Tuning a nanobody against signal peptidase I

The starting design is a nanobody (VHH) that lies across several strands and the N-terminal segment of its target, signal peptidase I from a Euryarchaeota archaeon.

Target sequence: MFPFTRFRVEDESMRPTLEPGDYVLVNRWAYRFQSPKRGDLVVVRDPEALDRFLVKRVSDATGPTEVRLAGDNRIASRDSRAFGPVPLERIVGKVWIRLKR

Starting design: QWQLVESGGGLVQAGGSLRLSCTASGFTDSDYIEGWYRQTAGNEREWVAFINSSGRTVYADSVKGRFTISRDNAKNTVYLQMNSLKPEDTAVYYCAAFRIFGDSESWGQGTPVTVSS

Computed backbone of the complex, before any changes:
């Protein structure tokens, strides 16, 4: 099926890389055959509210089953500094393109 | 409505090359993604490569470095240059197009590619 999904950027945690109101196009199949790498921009299910999604950057990918996440806007980001590492299963996919709206 | 017509499939020996073409007709949209899927017998379709309207590309890991997607806007045609072909590249290749801000998608009928060892 189509491997891309749109997500709307809703918070400021990824400024200046992403702005609220932007969309990202996410490749849901990016990690079928390779692990996430440090620096990848990803959409994940929020570890503290599984019906919500976050856009974050992979800050550490050395573990075999998990990653650590950080927002580019560190002051405005709830990320692995707060909720710890995130299992790979929570990663929806890798951001391919930013769509300004 | 978009209509997509693929061509360029065929039989080729391993290590060989083919170029697939996908010509769109019906209308032009500035916010679209075009690309290729492939399907082997008994399996789901898998994505191969995509290109957006600004020329940004993305490739499946299994084809990176061997396949190149490109677009000729004047001809409304997307190409998939397939080099260093392997038997596991044998599949029916489908052209697909999607509007980014909509639910519309179009598929071609498929063009078979066979890579013999």
């Amino acid at each position: 099926m189509f491997p891309f999904t749109r997500f709307r950027v809703e918070d400021e945690s990824m400024r200046p890389t992403l702005e609220p109101g932007d969309y990202v196009l996410v490749n849901r199949w990016a990690y079928r055959f390779q692990s996430p790498k440090r620096g990848d921009l990803v959409v994940v299910r929020d570890p503290e509210a599984l019906d919500r999604f976050l856009v974050k950057r992979v800050s550490d990918a050395t573990g075999p089953t998990e990653v650590r996440l950080a927002g580019d806007n560190r002051i405005a980001s709830r990320d692995s500094r707060a909720f710890g590492p995130v299992p790979l299963e929570r990663i929806v996919g890798k951001v391919w393109i930013r769509l300004k709206r | 409505q978009w209509q997509l017509v693929e061509s360029g499939g065929g039989l080729v020996q391993a290590g060989g090359s083919l170029r697939l073409s996908c010509t769109a007709s019906g209308f032009t949209d500035s916010d679209y993604i075009e690309g290729w899927y492939r399907q082997t017998a008994g399996n789901e379709r898998e994505w191969v490569a995509f290109i957006n309207s600004s020329g940004r590309t993305v490739y499946a890991d299994s084809v990176k470095g061997r396949f190149t997607i490109s677009r000729d806007n004047a001809k409304n045609t997307v190409y998939l240059q397939m080099n260093s072909l392997k038997p596991e590249d044998t599949a029916v290749y489908y052209c697909a197009a999607f509007r980014i801000f909509g639910d519309s998608e179009s598929w071609g009928q498929g063009t078979p590619v066979t890579v013999s060892s």

Residues are numbered sequentially along each chain, not by an antibody scheme. In the binder's CDR1, Ile33 rests on target Leu25 and Trp96. In CDR2, Phe50 covers target Pro3, Phe4 and Trp96, while Arg56, Thr57 and Val58 gather around that same tryptophan. In CDR3, Phe98 meets target Phe2, the Ile100 backbone hydrogen-bonds to target Arg6, and Phe101 lies among target Arg6, Tyr23, Leu99 and Arg101. The framework contributes Tyr37, Trp47 and Asp61.

All structures and effects here come from computation, not from experiment. Each step alters the best design so far, and its changes carry forward only if they improve on it.

1. What does Arg56Phe + Phe98Val do? It makes the nanobody far less likely to bind, by the model. Arg56 normally hydrogen-bonds to the backbone of target Trp96 and leans on Ile97, while Phe98 touches target Phe2. A phenylalanine side chain cannot make that bond, and valine has less reach than a ring. The variant has no reliable placement, however, and neither change can be blamed separately.

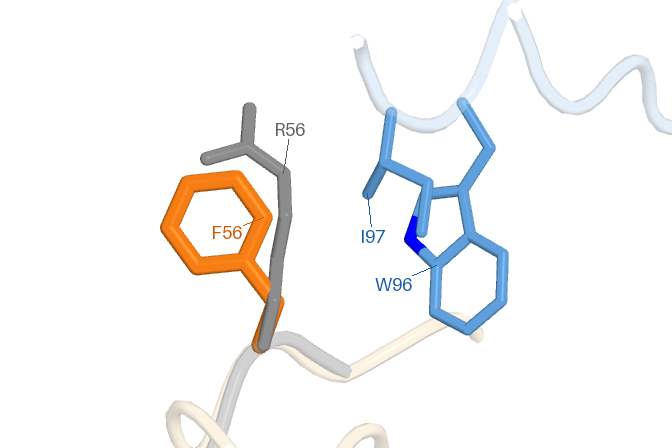
Arg56Phe is laid onto the earlier pose beside target Trp96 and Ile97, with the old side chain gray, the new one orange and target residues blue. Throughout, dashed lines are the polar contacts of just the one model drawn; the discussion ignores those that don't recur across predictions.

2. How does Phe50Asn + Phe98Tyr fare? The predicted effect is strongly negative, and the pose is uncertain. A small polar amide replaces the ring covering target Pro3, Phe4 and Trp96, and the ring beside target Phe2 gains a hydroxyl. Either could be a poor match for this nonpolar surface.

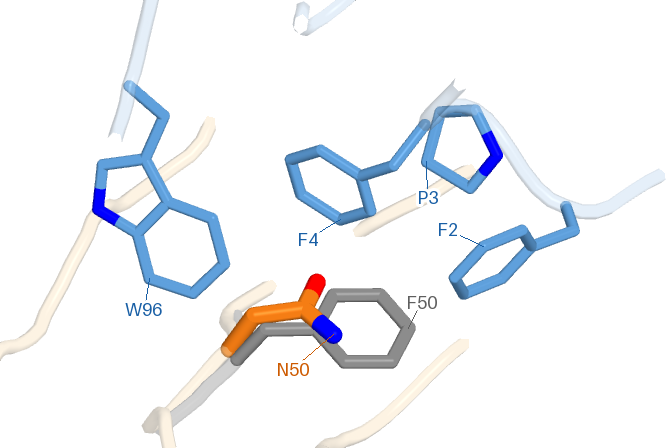
Phe50Asn is overlaid on the earlier pose with target Phe2, Pro3, Phe4 and Trp96.

3. What about Phe98Trp? The design is about as likely to bind as before, by the model. The larger ring keeps target Phe2 and also reaches Phe4, while binder Asp61 loses touch with target Gln34. With no net gain, the starting design stays.

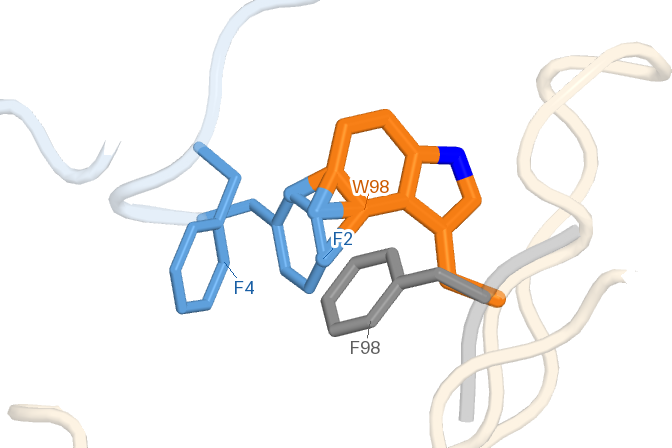
Phe98Trp appears beside target Phe2 and Phe4.

4. What follows from Phe50Val + Phe101Thr? The pair is predicted to destabilize the complex. It removes two rings, one on target Pro3, Phe4 and Trp96, the other on target Arg6, Tyr23, Leu99 and Arg101. Short branched side chains probably cover less of these patches, though there is no dependable pose to confirm it.

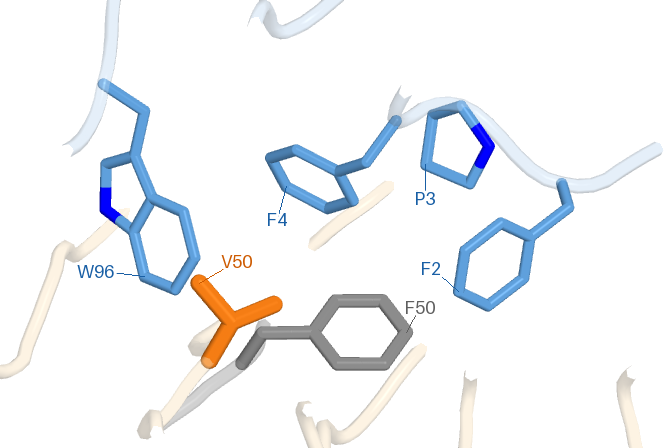
Phe50Val is shown with target Phe2, Pro3, Phe4 and Trp96.

5. How does the design respond to Ile33Val? It becomes more likely to bind, by the model, and Val33 carries forward. One carbon smaller, this CDR1 side chain keeps target Trp96 and trades Leu25 for Phe2. It may fit more comfortably against those two rings.

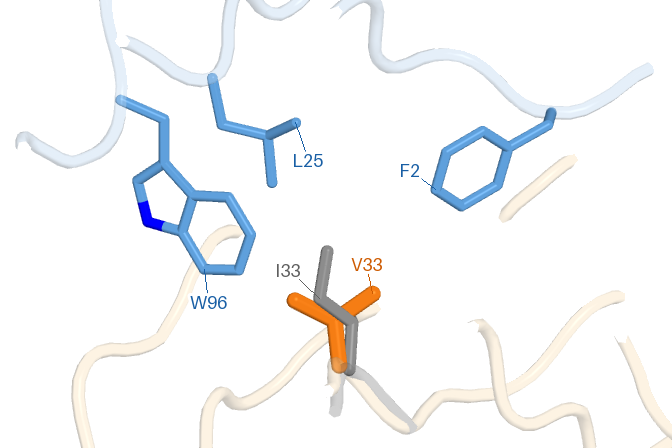
Ile33Val sits among target Phe2, Leu25 and Trp96.

6. What happens with Arg56Glu? The predicted effect is strongly negative. In the best design so far, Arg56 rests against target Ile97, and the glutamate variant cannot be placed with confidence. The charge is reversed, but that nonpolar contact does not explain so large a loss.

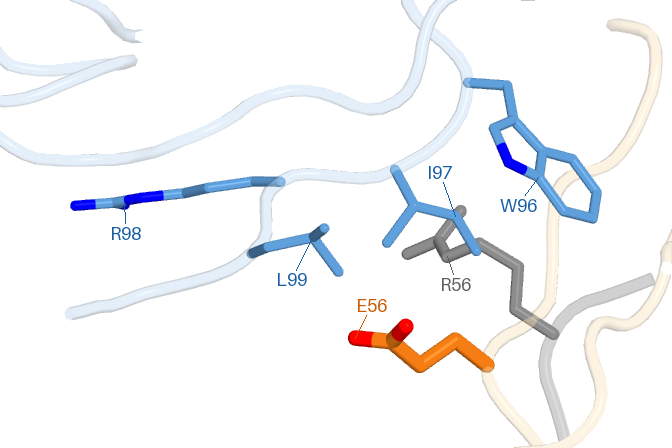
Arg56Glu is drawn with target Trp96, Ile97, Arg98 and Leu99.

7. What does Phe98Leu do? It is predicted to destabilize the complex greatly, and no trustworthy pose emerges. Leucine is still hydrophobic but lacks the flat ring that meets target Phe2. That ring contact may matter in this particular version of the binder.

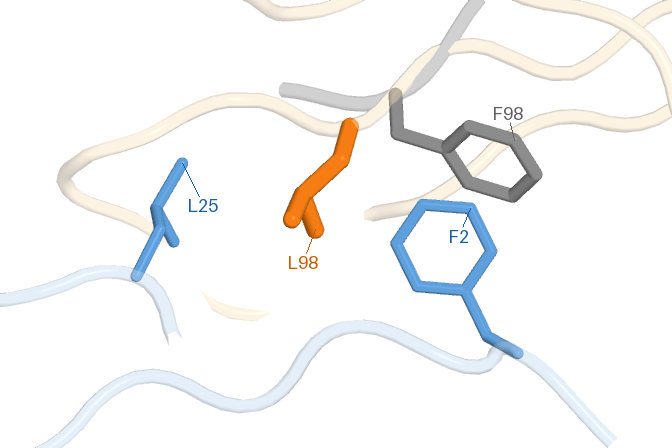
Phe98Leu is shown near target Phe2 and Leu25.

8. How does Val58Leu + Phe101Asp turn out? The variant is less likely to bind, by the model. Val58 touches target Phe4 and Trp96, whereas Leu58 keeps only Trp96. Asp101 merely grazes target Arg6 and gives up Tyr23, Leu99 and Arg101. The lost ring packing looks like the larger cost, although this step does not separate the changes.

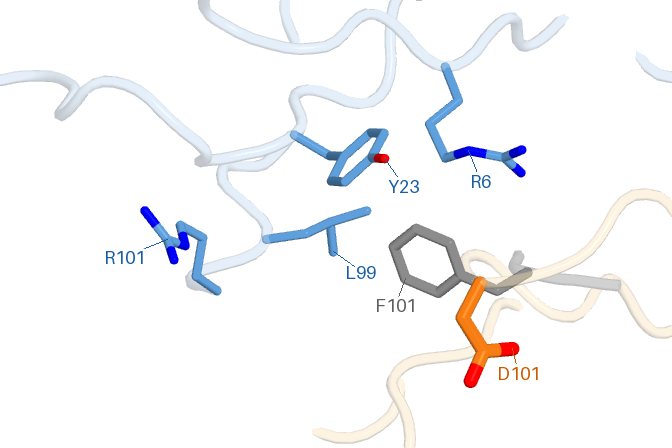
Phe101Asp appears with target Arg6, Tyr23, Leu99 and Arg101.

9. And Arg56Asn + Val58Leu + Phe101Asp? The predicted effect is negative. Asn56 keeps the contact with target Ile97, but Leu58 again loses target Phe4, and Asp101 hardly reaches target Arg6. The binder shifts, and among other rearrangements its Glu44 gains a salt bridge to target Arg32 while its Trp47 leaves target Pro3. The new contacts apparently do not repay the losses.

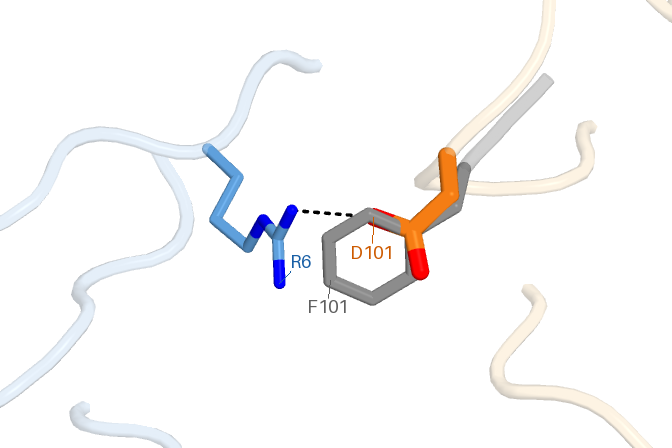
Phe101Asp is shown by target Arg6, with the old binder laid onto the new pose.

10. What comes of Asn52Met + Ile100Leu? Binding is far less likely, by the model, and the pose is unresolved. Beforehand, Asn52 in CDR2 touches target Ile97, and Ile100 lies on target Leu25 and Leu99 while its backbone bonds to Arg6. The longer methionine may crowd its site, or leucine's different branching may disturb CDR3.

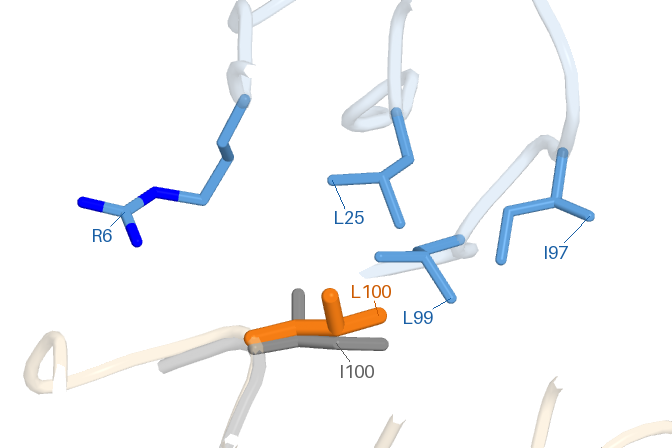
Ile100Leu is overlaid on the earlier pose with target Arg6, Leu25, Ile97 and Leu99.

11. What is the effect of Asp103Met? It is predicted to destabilize the complex severely. Asp103 in CDR3 forms a salt bridge with target Arg6, which uncharged methionine cannot make. This version of the binder may rely on that pairing, though the variant gives no firm structure to inspect.

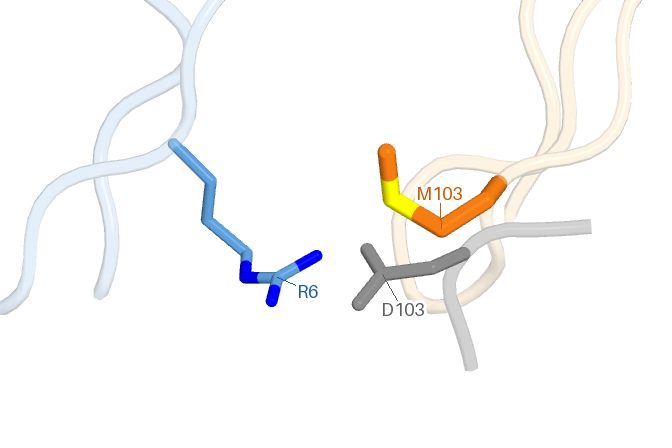
Asp103Met is drawn beside target Arg6.

12. How does Phe98Trp + Phe101Asp fare? The predicted effect is strongly negative, with no credible placement. The ring on target Phe2 grows, and the ring on the target patch around Tyr23 disappears. Since Phe98Trp is neutral in the starting design, suspicion falls on the aspartate.

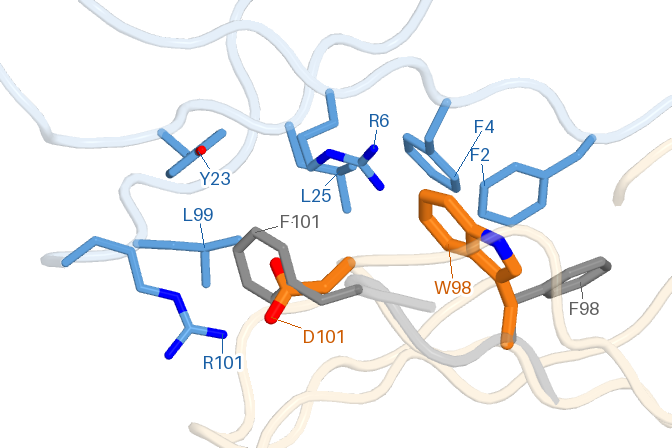
Phe98Trp + Phe101Asp is laid onto the earlier pose with target Phe2, Phe4, Arg6, Tyr23, Leu25, Leu99 and Arg101.

13. What does Phe101Asp do alone? It leaves the design far less likely to bind, by the model, and without a settled pose. An acid might seem a natural partner for target Arg6 and Arg101. But arginines also offer flat faces and hydrocarbon stems, and with target Tyr23 and Leu99 they appear to form a site better suited to a ring.

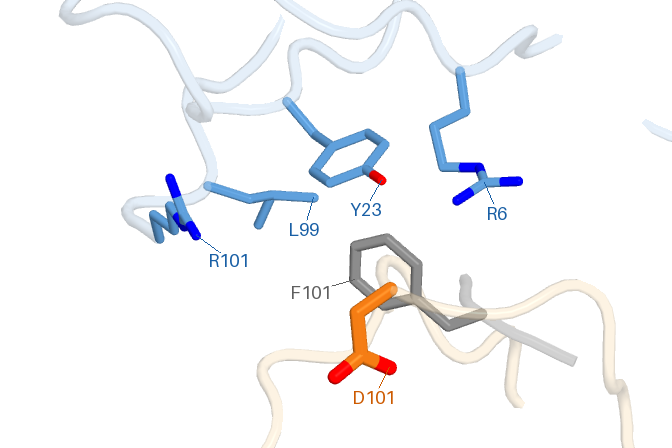
Phe101Asp is shown among target Arg6, Tyr23, Leu99 and Arg101.

14. What about Val58Leu + Phe98Leu + Ile100Val? The combination is predicted to stabilize the complex, and all three changes are kept. Leu58 retains target Phe4 and Trp96, and Leu98 touches target Phe4 as well as Phe2. Val100 preserves the backbone bond to target Arg6 and the contact with Leu25, and leans on Arg6 in place of Leu99. Binder Val33 also moves from target Phe2 to Phe4 and Leu25. Phe98Leu does badly alone in step 7, so these side chains probably repack as a group.

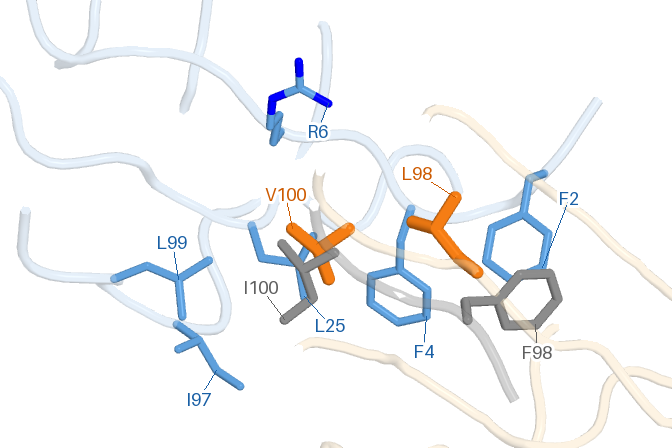
Phe98Leu + Ile100Val appears with target Phe2, Phe4, Arg6, Leu25, Ile97 and Leu99.

15. What happens with Asn52Ser + Asp103Met? The predicted effect is positive, and both changes carry forward. The smaller Ser52 touches target Trp96 as well as Ile97. Met103 gives up the salt bridge and only brushes target Phe4, Thr5 and Arg6. Elsewhere, binder Tyr37 and Arg56 gain hydrogen bonds to the backbone of target Met1 and Trp96, respectively, and binder Asp31 reaches target Leu99, though the bridge from binder Glu44 to target Arg32 goes. Given step 11, serine may allow a closer fit, or the changes from step 14 may make Asp103 dispensable.

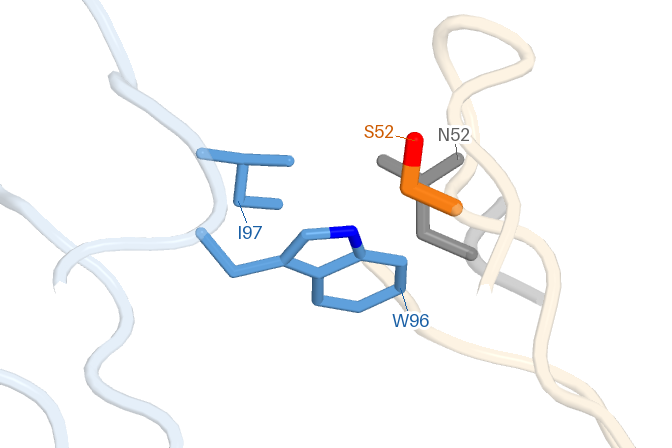
Asn52Ser sits beside target Trp96 and Ile97.

16. How does the design respond to Asp29Leu? It is much less likely to bind, by the model. Neither side chain at this CDR1 position holds a lasting contact with the target, so direct contacts do not explain the result. The effect may pass through loop shape: although some contacts form elsewhere, binder Asp31 leaves target Leu99, Phe101 leaves target Arg6, and Glu105 loses a hydrogen bond to the backbone of target Phe2.

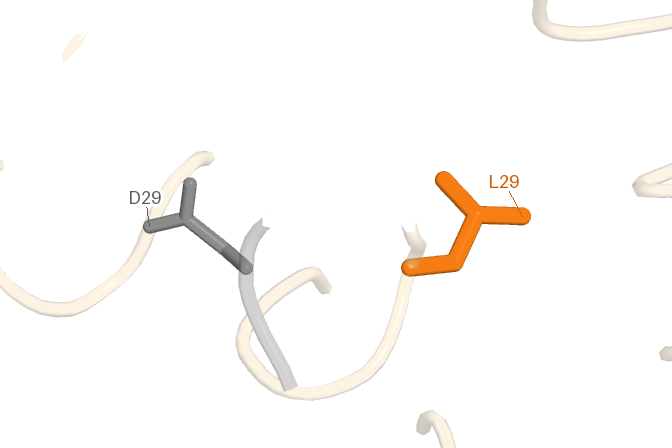
Asp29Leu is shown with the old binder laid onto the new pose and no target residue near enough to draw.

17. What does Phe50Ile + Leu98Tyr do? It is predicted to destabilize the complex greatly. Phe50 covers target Phe2, Pro3 and Phe4, while Ile50 keeps only Phe4 and picks up Trp96. Tyr98 holds target Phe2 but exchanges Phe4 for Leu25, and binder Tyr37 loses its bond to target Met1. A looser grip on the target's N-terminal segment is a plausible cause, and either change could contribute.

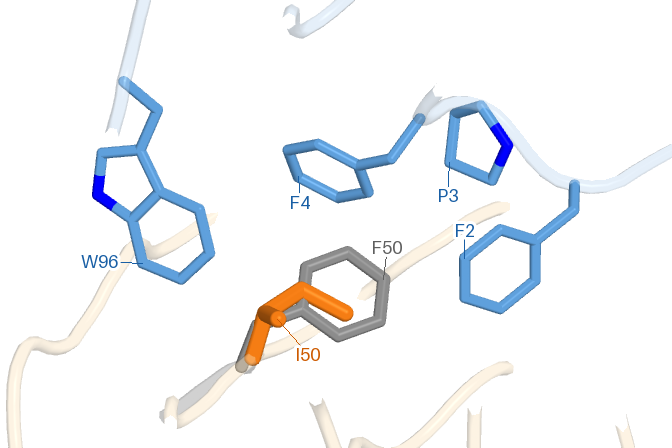
Phe50Ile is drawn with target Phe2, Pro3, Phe4 and Trp96.

18. What follows from Asp29Leu + Phe101Asp? The predicted effect is strongly negative, and the binder finds no convincing position. Asp29 has no stable target contact, whereas Phe101 lies on target Arg6, Tyr23, Leu99 and Arg101. Each change is costly alone, in steps 16 and 13, and neither rescues the other.

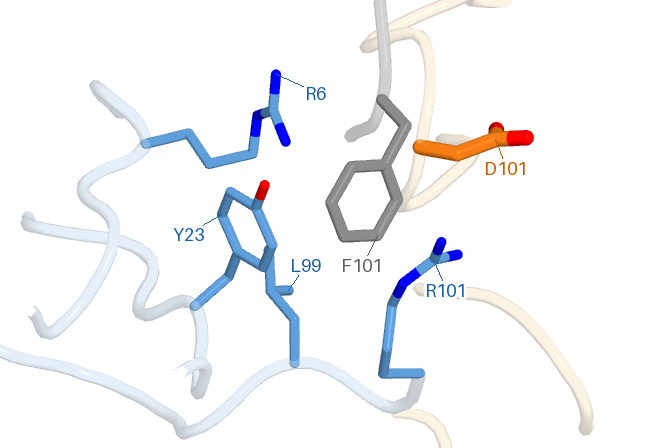
Phe101Asp appears beside target Arg6, Tyr23, Leu99 and Arg101.

19. How does Glu34Val + Arg56Glu turn out? The design is more likely to bind, by the model, and both changes are kept. Binder position 34, in CDR1, makes no persistent target contact before or after. Glu56 still lies against target Trp96 and Ile97 but lacks arginine's hydrogen bond, so the contacts do not explain the gain. The contrast with step 6 may reflect the removal of one acid as another arrives, or the changes adopted in between.

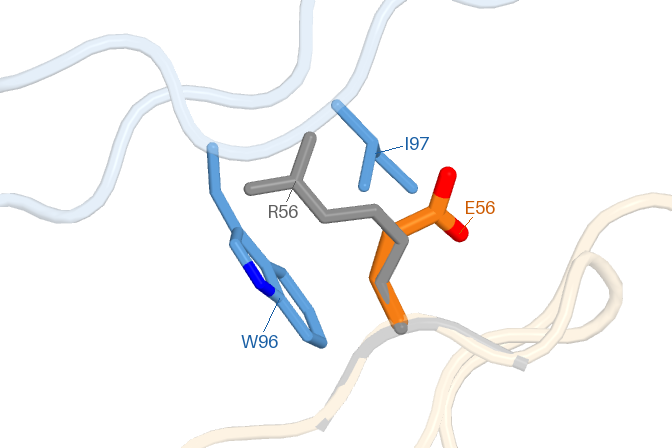
Arg56Glu is shown against target Trp96 and Ile97.

The design from step 19 is the best overall. It carries Ile33Val + Glu34Val + Asn52Ser + Arg56Glu + Val58Leu + Phe98Leu + Ile100Val + Asp103Met. By the model, it is far more likely to bind than the starting design, and its interface is predicted with confidence.

Final design: QWQLVESGGGLVQAGGSLRLSCTASGFTDSDYVVGWYRQTAGNEREWVAFISSSGETLYADSVKGRFTISRDNAKNTVYLQMNSLKPEDTAVYYCAALRVFGMSESWGQGTPVTVSS

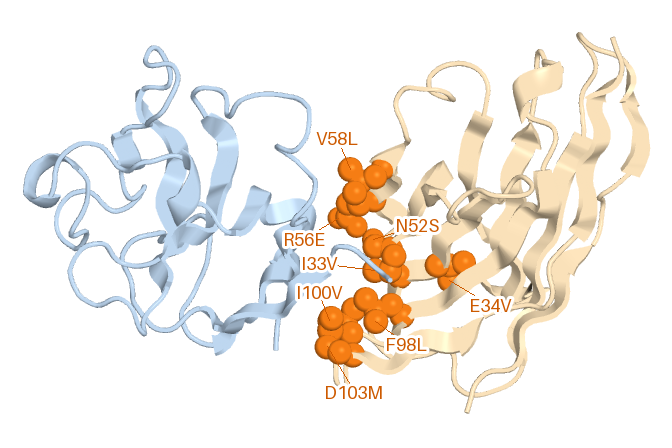
The whole final complex has the target in pale blue, the binder in pale orange and the side chains that differ from the start as orange spheres.

What does this target want from a binder? The predictions favor hydrophobic cover for target Phe2, Phe4 and Trp96, supplied by a ring at binder position 50 and aliphatic side chains at 33, 58 and 98. They also favor a ring at binder position 101, against target Arg6, Tyr23, Leu99 and Arg101. Around these rings, modest size serves well: Val33 helps on its own, and Ser52 and Val100 belong to favorable combinations. The hydrogen bonds involve backbone atoms, linking binder Tyr37 to target Met1, binder Glu105 to target Phe2, and binder Val100 to target Arg6.

The predictions disfavor aspartate at binder position 101, despite the nearby arginines, and leucine at 29, despite its lack of target contact. Every combination that replaces Phe50 or puts tyrosine or valine at 98 also does poorly. Binder positions 56, 98 and 103 depend on context: Arg56Glu, Phe98Leu and Asp103Met are each predicted to be very damaging alone in an earlier design, yet all appear in the best one, so they are best judged together with the changes around them.